The target is an acylphosphatase from Burkholderiaceae.

Target sequence: MNVKRLTVYANPGSLRVVAVWKSLIEHRAQVCGWSAHVNNAGGRESLSVDLVDCPAERLAIISAALSAGPMTVLTSDAESTIRSS

Starting minibinder: NPSERLRRLIVNLSSLSPRERRIFAGLLAVRIFLLLSGRRRRARRALRMLERRYSRRVRRIHRRVARRVRGASHVEIYIDPENPNILRFRYQ

In silico complex, binder last:
Amino acid sequence: MNVKRLTVYANPGSLRVVAVWKSLIEHRAQVCGWSAHVNNAGGRESLSVDLVDCPAERLAIISAALSAGPMTVLTSDAESTIRSS
Amino acid sequence: NPSERLRRLIVNLSSLSPRERRIFAGLLAVRIFLLLSGRRRRARRALRMLERRYSRRVRRIHRRVARRVRGASHVEIYIDPENPNILRFRYQ
């Protein structure tokens, strides 16, 4: 099982969480985890999703679609993290 | 508040199909994010529109979870790696 993490950051009020969710559904991404950080003393909000067996090409498409808006999108490979838990 | 430690909640999703469980967890994450960020009207609208596609079981679970995580600034939601019927929450 290969897990990749997609993290979205935005200023308060600008994180389009429904758009993130719709993009994951549209591209048939399988999610096994979500993490949200909000109300951080004037800091940016973030949403992370862990994607199971997501091909690199599909991840790039999702990231590009979400980066066209007011959000900053980062991706990372969490495969080694899964093995250590 | 001596209980400032990370809080935990477990939800059993065995009444949902595997596909429903994944979609529900994502929908739940969306609703929780909107509620915690203070966008209650948007959270209610998003849930209402999506609940019309799913059973009333989804609404009851969402309401319970939302009450438990109320006021948190950080929430983690994940499917138990050993039991895919279990959804785990960690929050503070």

Every structure here was computed, and every statement about binding rests on a prediction of the interface rather than on a measurement.

The first variant changed I to M at binder position 77, and predicted binding was improved. This position lies in the binder's second strand, where both residues made a backbone hydrogen bond with target W34 and rested against it. With methionine present, binder I32 and V75 also reached W34, and binder A29 met target W21. The flexible, unbranched side chain may have let its neighbors settle more closely around these tryptophans. This variant became the working design.

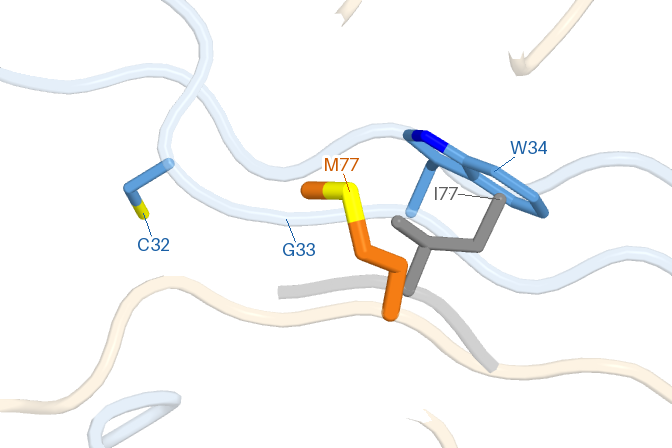
I to M at position 77 beside target C32, G33 and W34, with the old side chain in gray, the new one in orange and target residues in blue. In every panel, a dashed line is a polar contact in that particular model; some don't hold up in repeat predictions, and the text doesn't count them.

Changing A to L at position 29 together with F to Y at position 89 gave a poorer predicted binder. In the binder's first helix, A29 had touched target W21 and W34, whereas leucine kept W34, reached L47 and lost W21. Position 89, in the third strand, only grazed W34 with either ring. Leucine may have been too bulky to sit by both tryptophans, although the two mutations were not separated. Neither was kept.

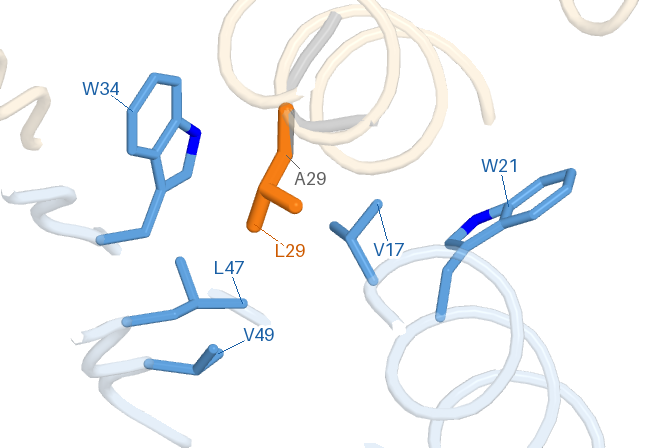
A to L at position 29, with target V17, W21, W34, L47 and V49.

With S to R at position 37 and M to Y at position 77, predicted binding was greatly reduced. S37, in the first helix, had hardly reached the target, while arginine formed a salt bridge with target E45 and a hydrogen bond to the backbone of L15. Y77 still met target W34, and binder F33 gained target V38, but all three contacts that had arrived with methionine disappeared. A rigid ring at 77 may have disturbed that cluster, though arginine could also have contributed. A new salt bridge was no guarantee of a better design.

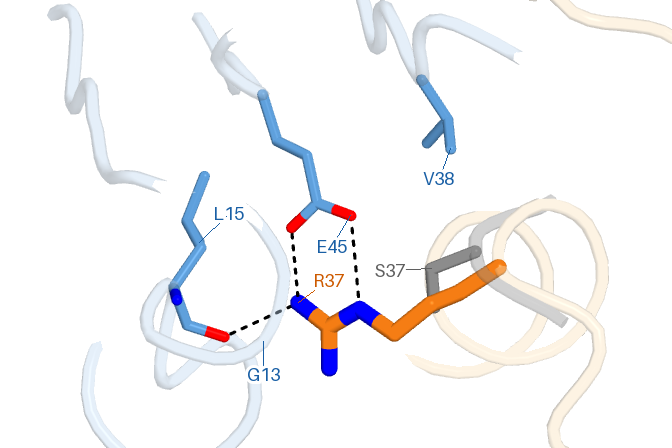
S to R at position 37, with target G13, L15, V38 and E45.

Predicted binding was unchanged by Y to W at position 78. Both rings lay against target R83 from the second strand, and the backbone of binder S73 gained a hydrogen bond to target H37. Either aromatic face could presumably accommodate the arginine, and the working design kept tyrosine.

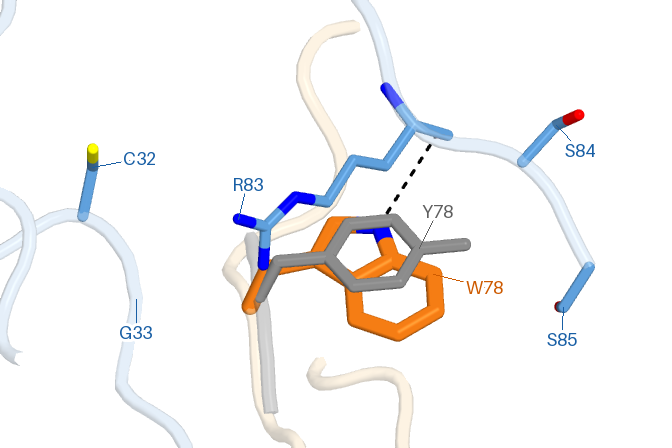
Y to W at position 78, with target C32, G33 and R83 to S85.

V to I at position 30 was predicted to bind about as well as the working design. This first-helix position touched target V17, V18 and W21 before and after, so the extra carbon found no new partner in that hydrophobic patch. Elsewhere, binder R39 reached target G13 and binder Y78 lost target R83. The mutation was set aside.

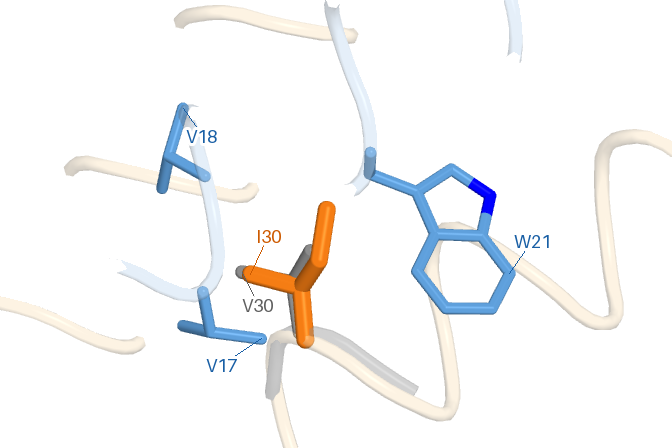
V to I at position 30, with target V17, V18 and W21.

Replacing R with G at position 7 left predicted binding essentially unchanged. Neither residue made a lasting contact with the target from this site in the first strand, which probably explains the indifference. Arginine stayed.

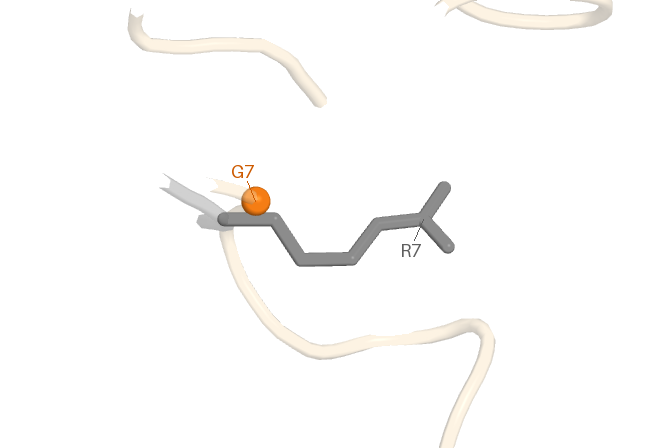
R to G at position 7, with no target residue close enough to draw.

A variant combining V to D at position 75 with P to S at position 81 was predicted to bind far worse. V75, in the second strand, had leaned on target W34 and hydrogen-bonded through its backbone to target A36, while P81, in a loop, had touched target I82. The variant could not be placed reliably on the target, so its contacts are unknown. Burying a carboxylate beside a tryptophan is costly and could have disrupted the strand pairing, but losing proline may also have loosened the loop.

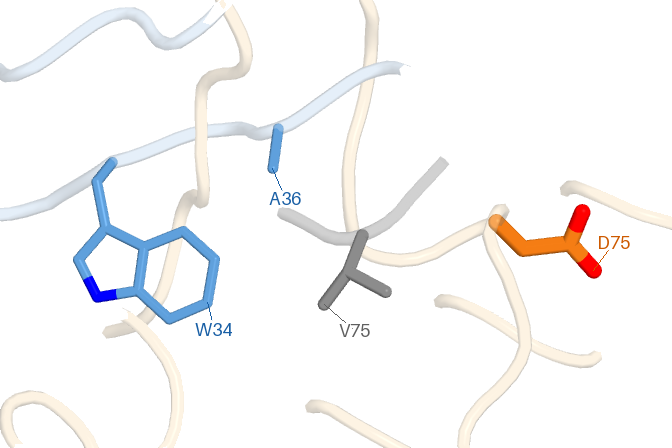
V to D at position 75, with the variant laid onto the earlier design's pose beside target W34 and A36.

G to M at position 26, made with L to I at position 36, produced a better predicted binder. Both sites lie in the first helix. Glycine had only brushed target W21, whereas methionine lay against W21 and I25. Leucine had touched target V38, and isoleucine added target A36, while binder Y78 lost target R83. Filling the space beside glycine plausibly buried more hydrophobic surface, but either mutation could have supplied the gain. Both entered the working design.

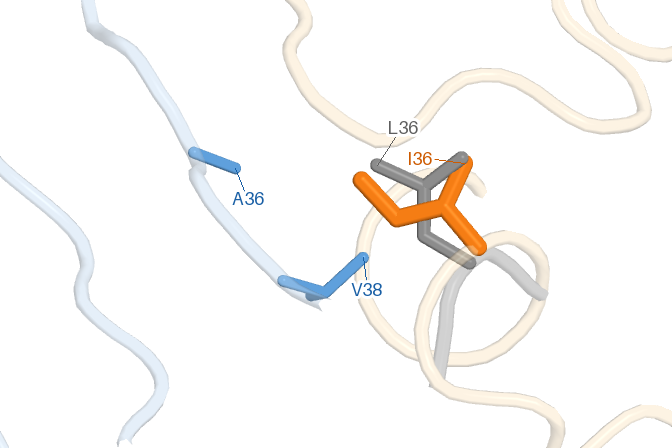
L to I at position 36, with target A36 and V38.

Predicted binding was improved when V to I at position 30 was paired with I to W at position 79. I30 touched target V17 and W21, as valine had. W79, in the second strand, retained both the backbone hydrogen bond and the side-chain contact with target C32. Because the mutation at 30 had been neutral in an earlier background, tryptophan was the likelier contributor, perhaps by covering more surface. It was not tested alone, however, and the unchanged partners did not explain the gain. Both mutations were carried forward.

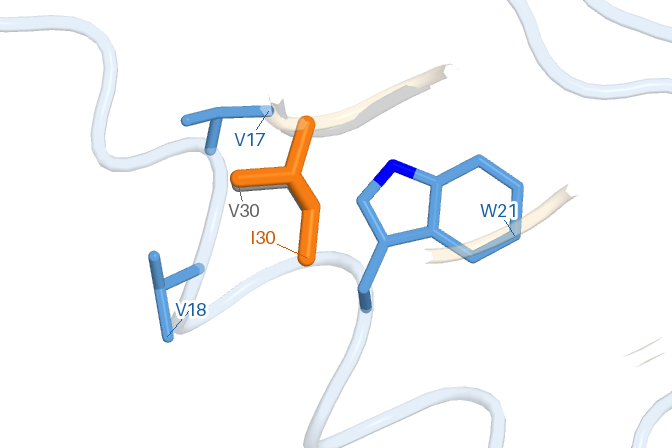
V to I at position 30, with target V17, V18 and W21.

The single mutation I to E at position 36 sharply reduced predicted binding. Glutamate still touched target V38, but the contacts along the helix shifted. Binder A25 and L28 gained target W34 and binder F33 gained V38, while binder I30 lost target W21 and binder L34 lost target V17. A charge against a valine gives up water without gaining a polar partner, which likely unsettled the helix. Isoleucine was retained.

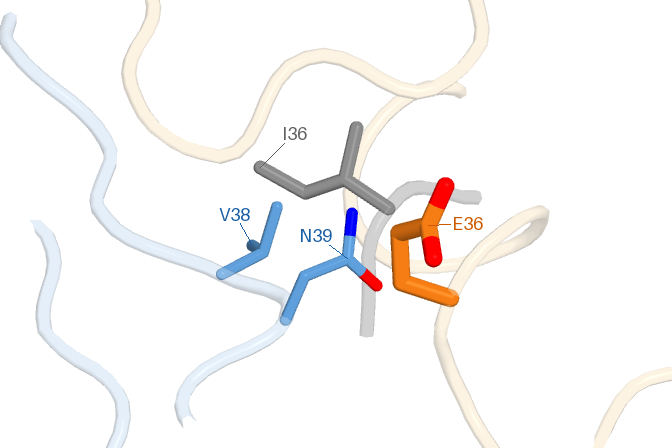
I to E at position 36, with the old binder laid onto the new pose beside target V38 and N39.

Reverting M to G at position 26 while changing S to R at position 73 made a poorer predicted binder. Glycine gave up target I25 and kept only a glancing contact with W21. R73, in the second strand, preserved the backbone hydrogen bond to target V38 and added contacts with V38 and N40. Binder I36 also replaced F33 against target A36. The result fitted a useful role for M26, although arginine may have carried a cost of its own. The working design stood.

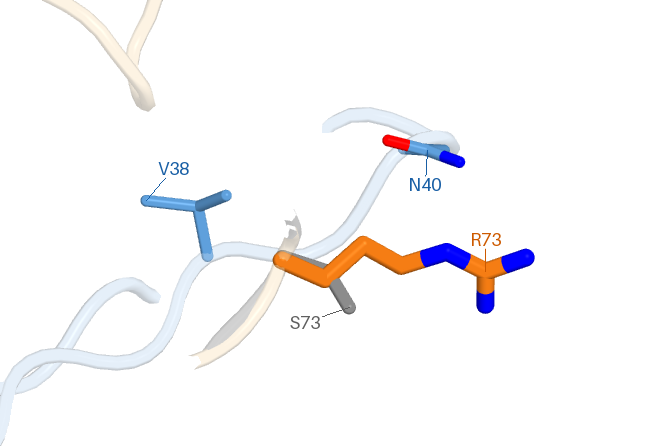
S to R at position 73, with target V38 and N40.

S to E at position 37 and S to D at position 73 together were predicted to bind much worse. Unlike serine, E37 hydrogen-bonded to the backbone of target G13, but it also pressed against the like-charged target E45. D73 kept the backbone bond to target V38 and brought its side chain against that valine. Repulsion and a poorly solvated charge were both plausible penalties. Since the variant with arginine at 37 had also fared badly, repulsion could not account for every loss involving that position. Both serines remained.

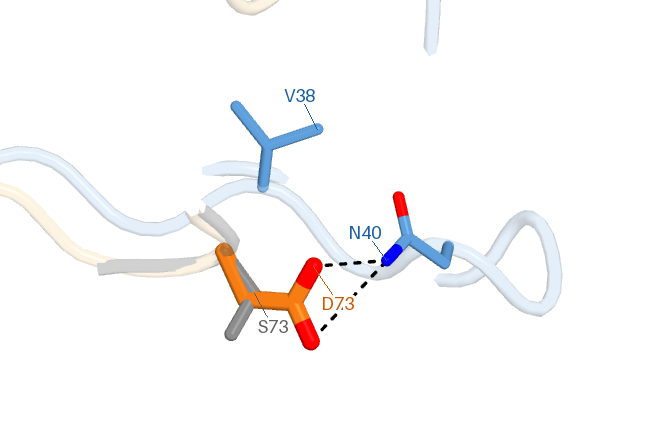
S to D at position 73, with target V38 and N40.

Y to W at position 78, tried on the updated working design, again left predicted binding unchanged. Tryptophan kept the contact with target R83 and added a hydrogen bond to its backbone. That bond may merely have replaced one to water, and the mutation was not adopted.

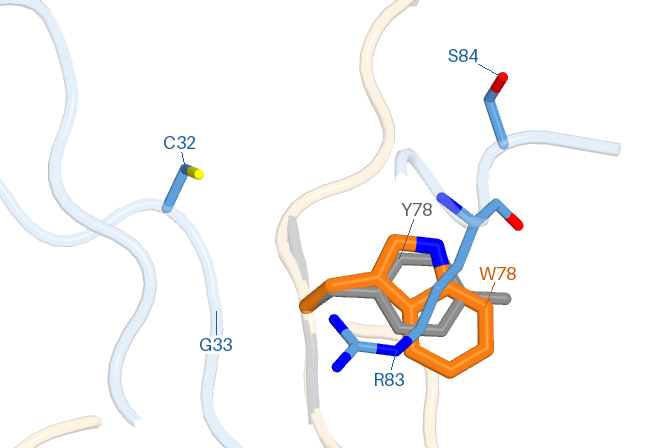
Y to W at position 78, with target C32, G33, R83 and S84.

S to G at position 15 made no appreciable difference to predicted binding. This binder loop position had no persistent contact with the target in either form, so there was apparently little to gain or lose. Serine was kept.

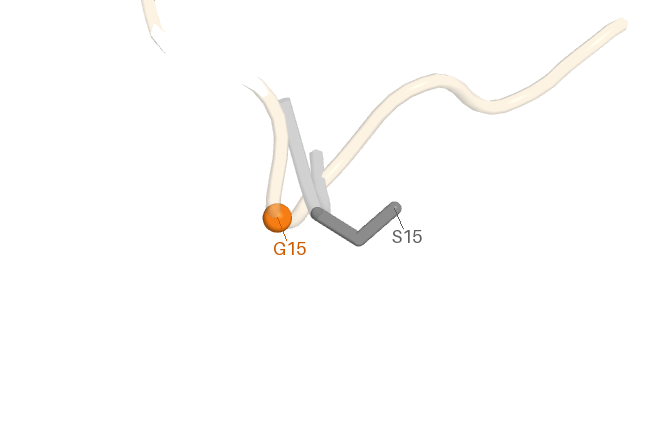
S to G at position 15, with no target residue near enough to draw.

The variant with A to N at position 29 and E to S at position 76 was predicted to bind worse. Asparagine kept alanine's contacts with target W21 and W34 and added a hydrogen bond to W21. Position 76, in the second strand, touched target S35 either way. Nearby, binder A25, I30 and I36 gained contacts, while binder F33 lost target A36. As with leucine, a larger residue at 29 may have crowded the tryptophans, here also burying a polar group, but the mutation at 76 could have shared the blame. Neither was carried forward.

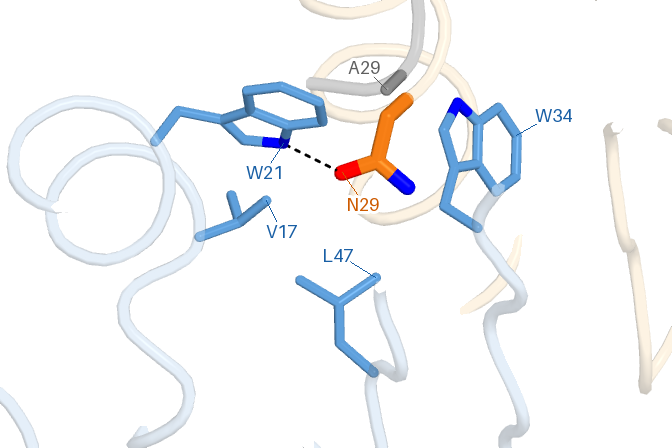
A to N at position 29, with target V17, W21, W34 and L47.

Predicted binding was reduced by a wide margin with F to L at position 33 and V to T at position 75. From the first helix, F33 had spanned target L15, V17, A36 and E45, while V75 had met target W34 and A36. No dependable arrangement of the complex emerged for this variant. Leucine offers less surface than phenylalanine, and threonine puts a hydroxyl in place of a methyl group, so either could have weakened the hydrophobic center. Both mutations were discarded.

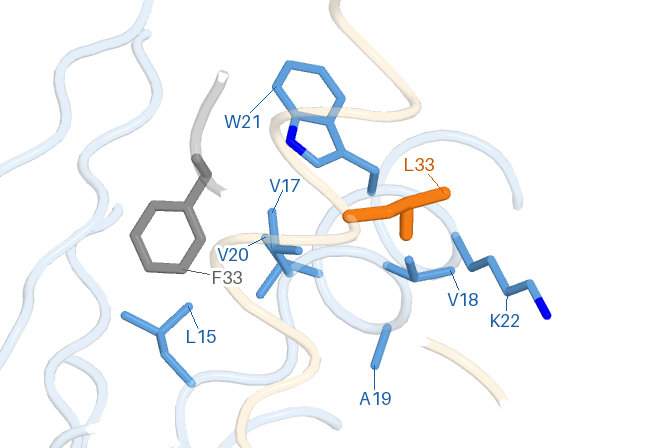
F to L at position 33, with the variant laid onto the earlier design's pose beside target L15 and V17 to K22.

Changing I to A at position 30 and M to G at position 77 yielded a poorer predicted binder. Alanine kept target V17 but no longer reached W21. Glycine kept the backbone hydrogen bond to target W34 but had no side chain to cover it, and binder F89 came into contact with W34 instead. Less cover on either tryptophan, or glycine's poor suitability for a strand, could explain the loss. The working design stayed as it was.

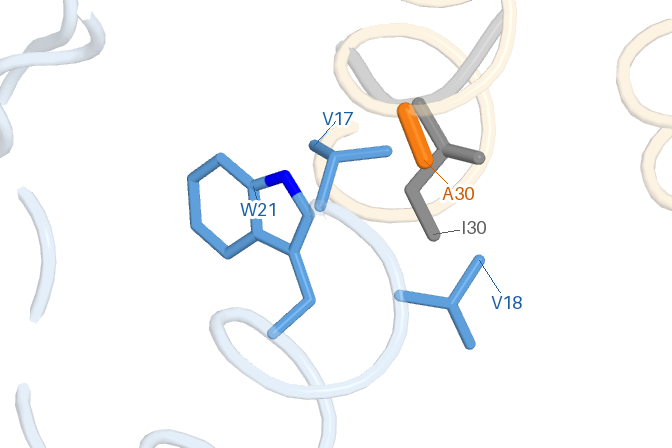
I to A at position 30, with target V17, V18 and W21.

The best design overall carried G to M at position 26, V to I at position 30, L to I at position 36, I to M at position 77 and I to W at position 79. It was predicted to bind far better than the starting design, with a confidently modelled interface.

Final minibinder: NPSERLRRLIVNLSSLSPRERRIFAMLLAIRIFLLISGRRRRARRALRMLERRYSRRVRRIHRRVARRVRGASHVEMYWDPENPNILRFRYQ

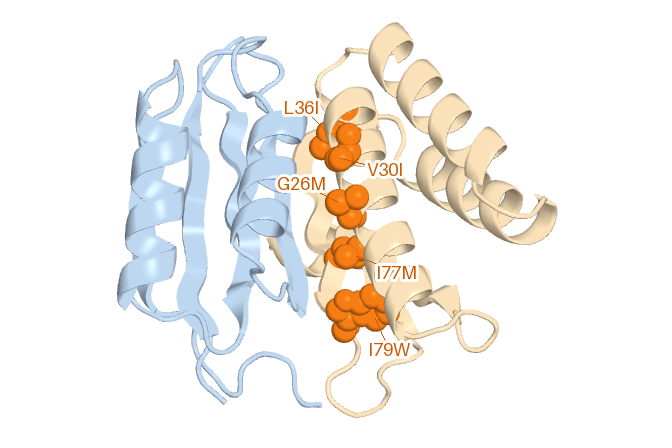
The final complex, with the target in pale blue, the binder in pale orange and the side chains that differ from the start as orange spheres.

For this target, the predictions favor a binder that pairs a strand with the target's strand and lays a hydrophobic helix alongside. Binder positions 73, 75, 77 and 79 make backbone hydrogen bonds to target V38, A36, W34 and C32, respectively. Along this strand, the favored side chains are nonpolar valine at 75, flexible methionine at 77 and probably a large aromatic at 79, while tyrosine and tryptophan serve equally at 78.

On the helix, the predictions favor a long hydrophobic residue at 26 for target W21 and I25, a small one at 29 by W21 and W34, and valine or isoleucine at 30 for V17 and W21. They also favor keeping phenylalanine at 33 over target L15 and V17, and a branched hydrophobic residue at 36 against V38.

The clearest thing to avoid is a negative charge at 36. Evidence from paired mutations also argues against polar residues at 75, charges at 37 and 73, larger residues at 29, tyrosine at 77, and trimming the side chains at 26, 30, 33 or 77. Extra hydrogen bonds and salt bridges did not by themselves mark a better predicted binder, whereas every improved variant preserved the strand pairing and kept nonpolar side chains around target W21 and W34.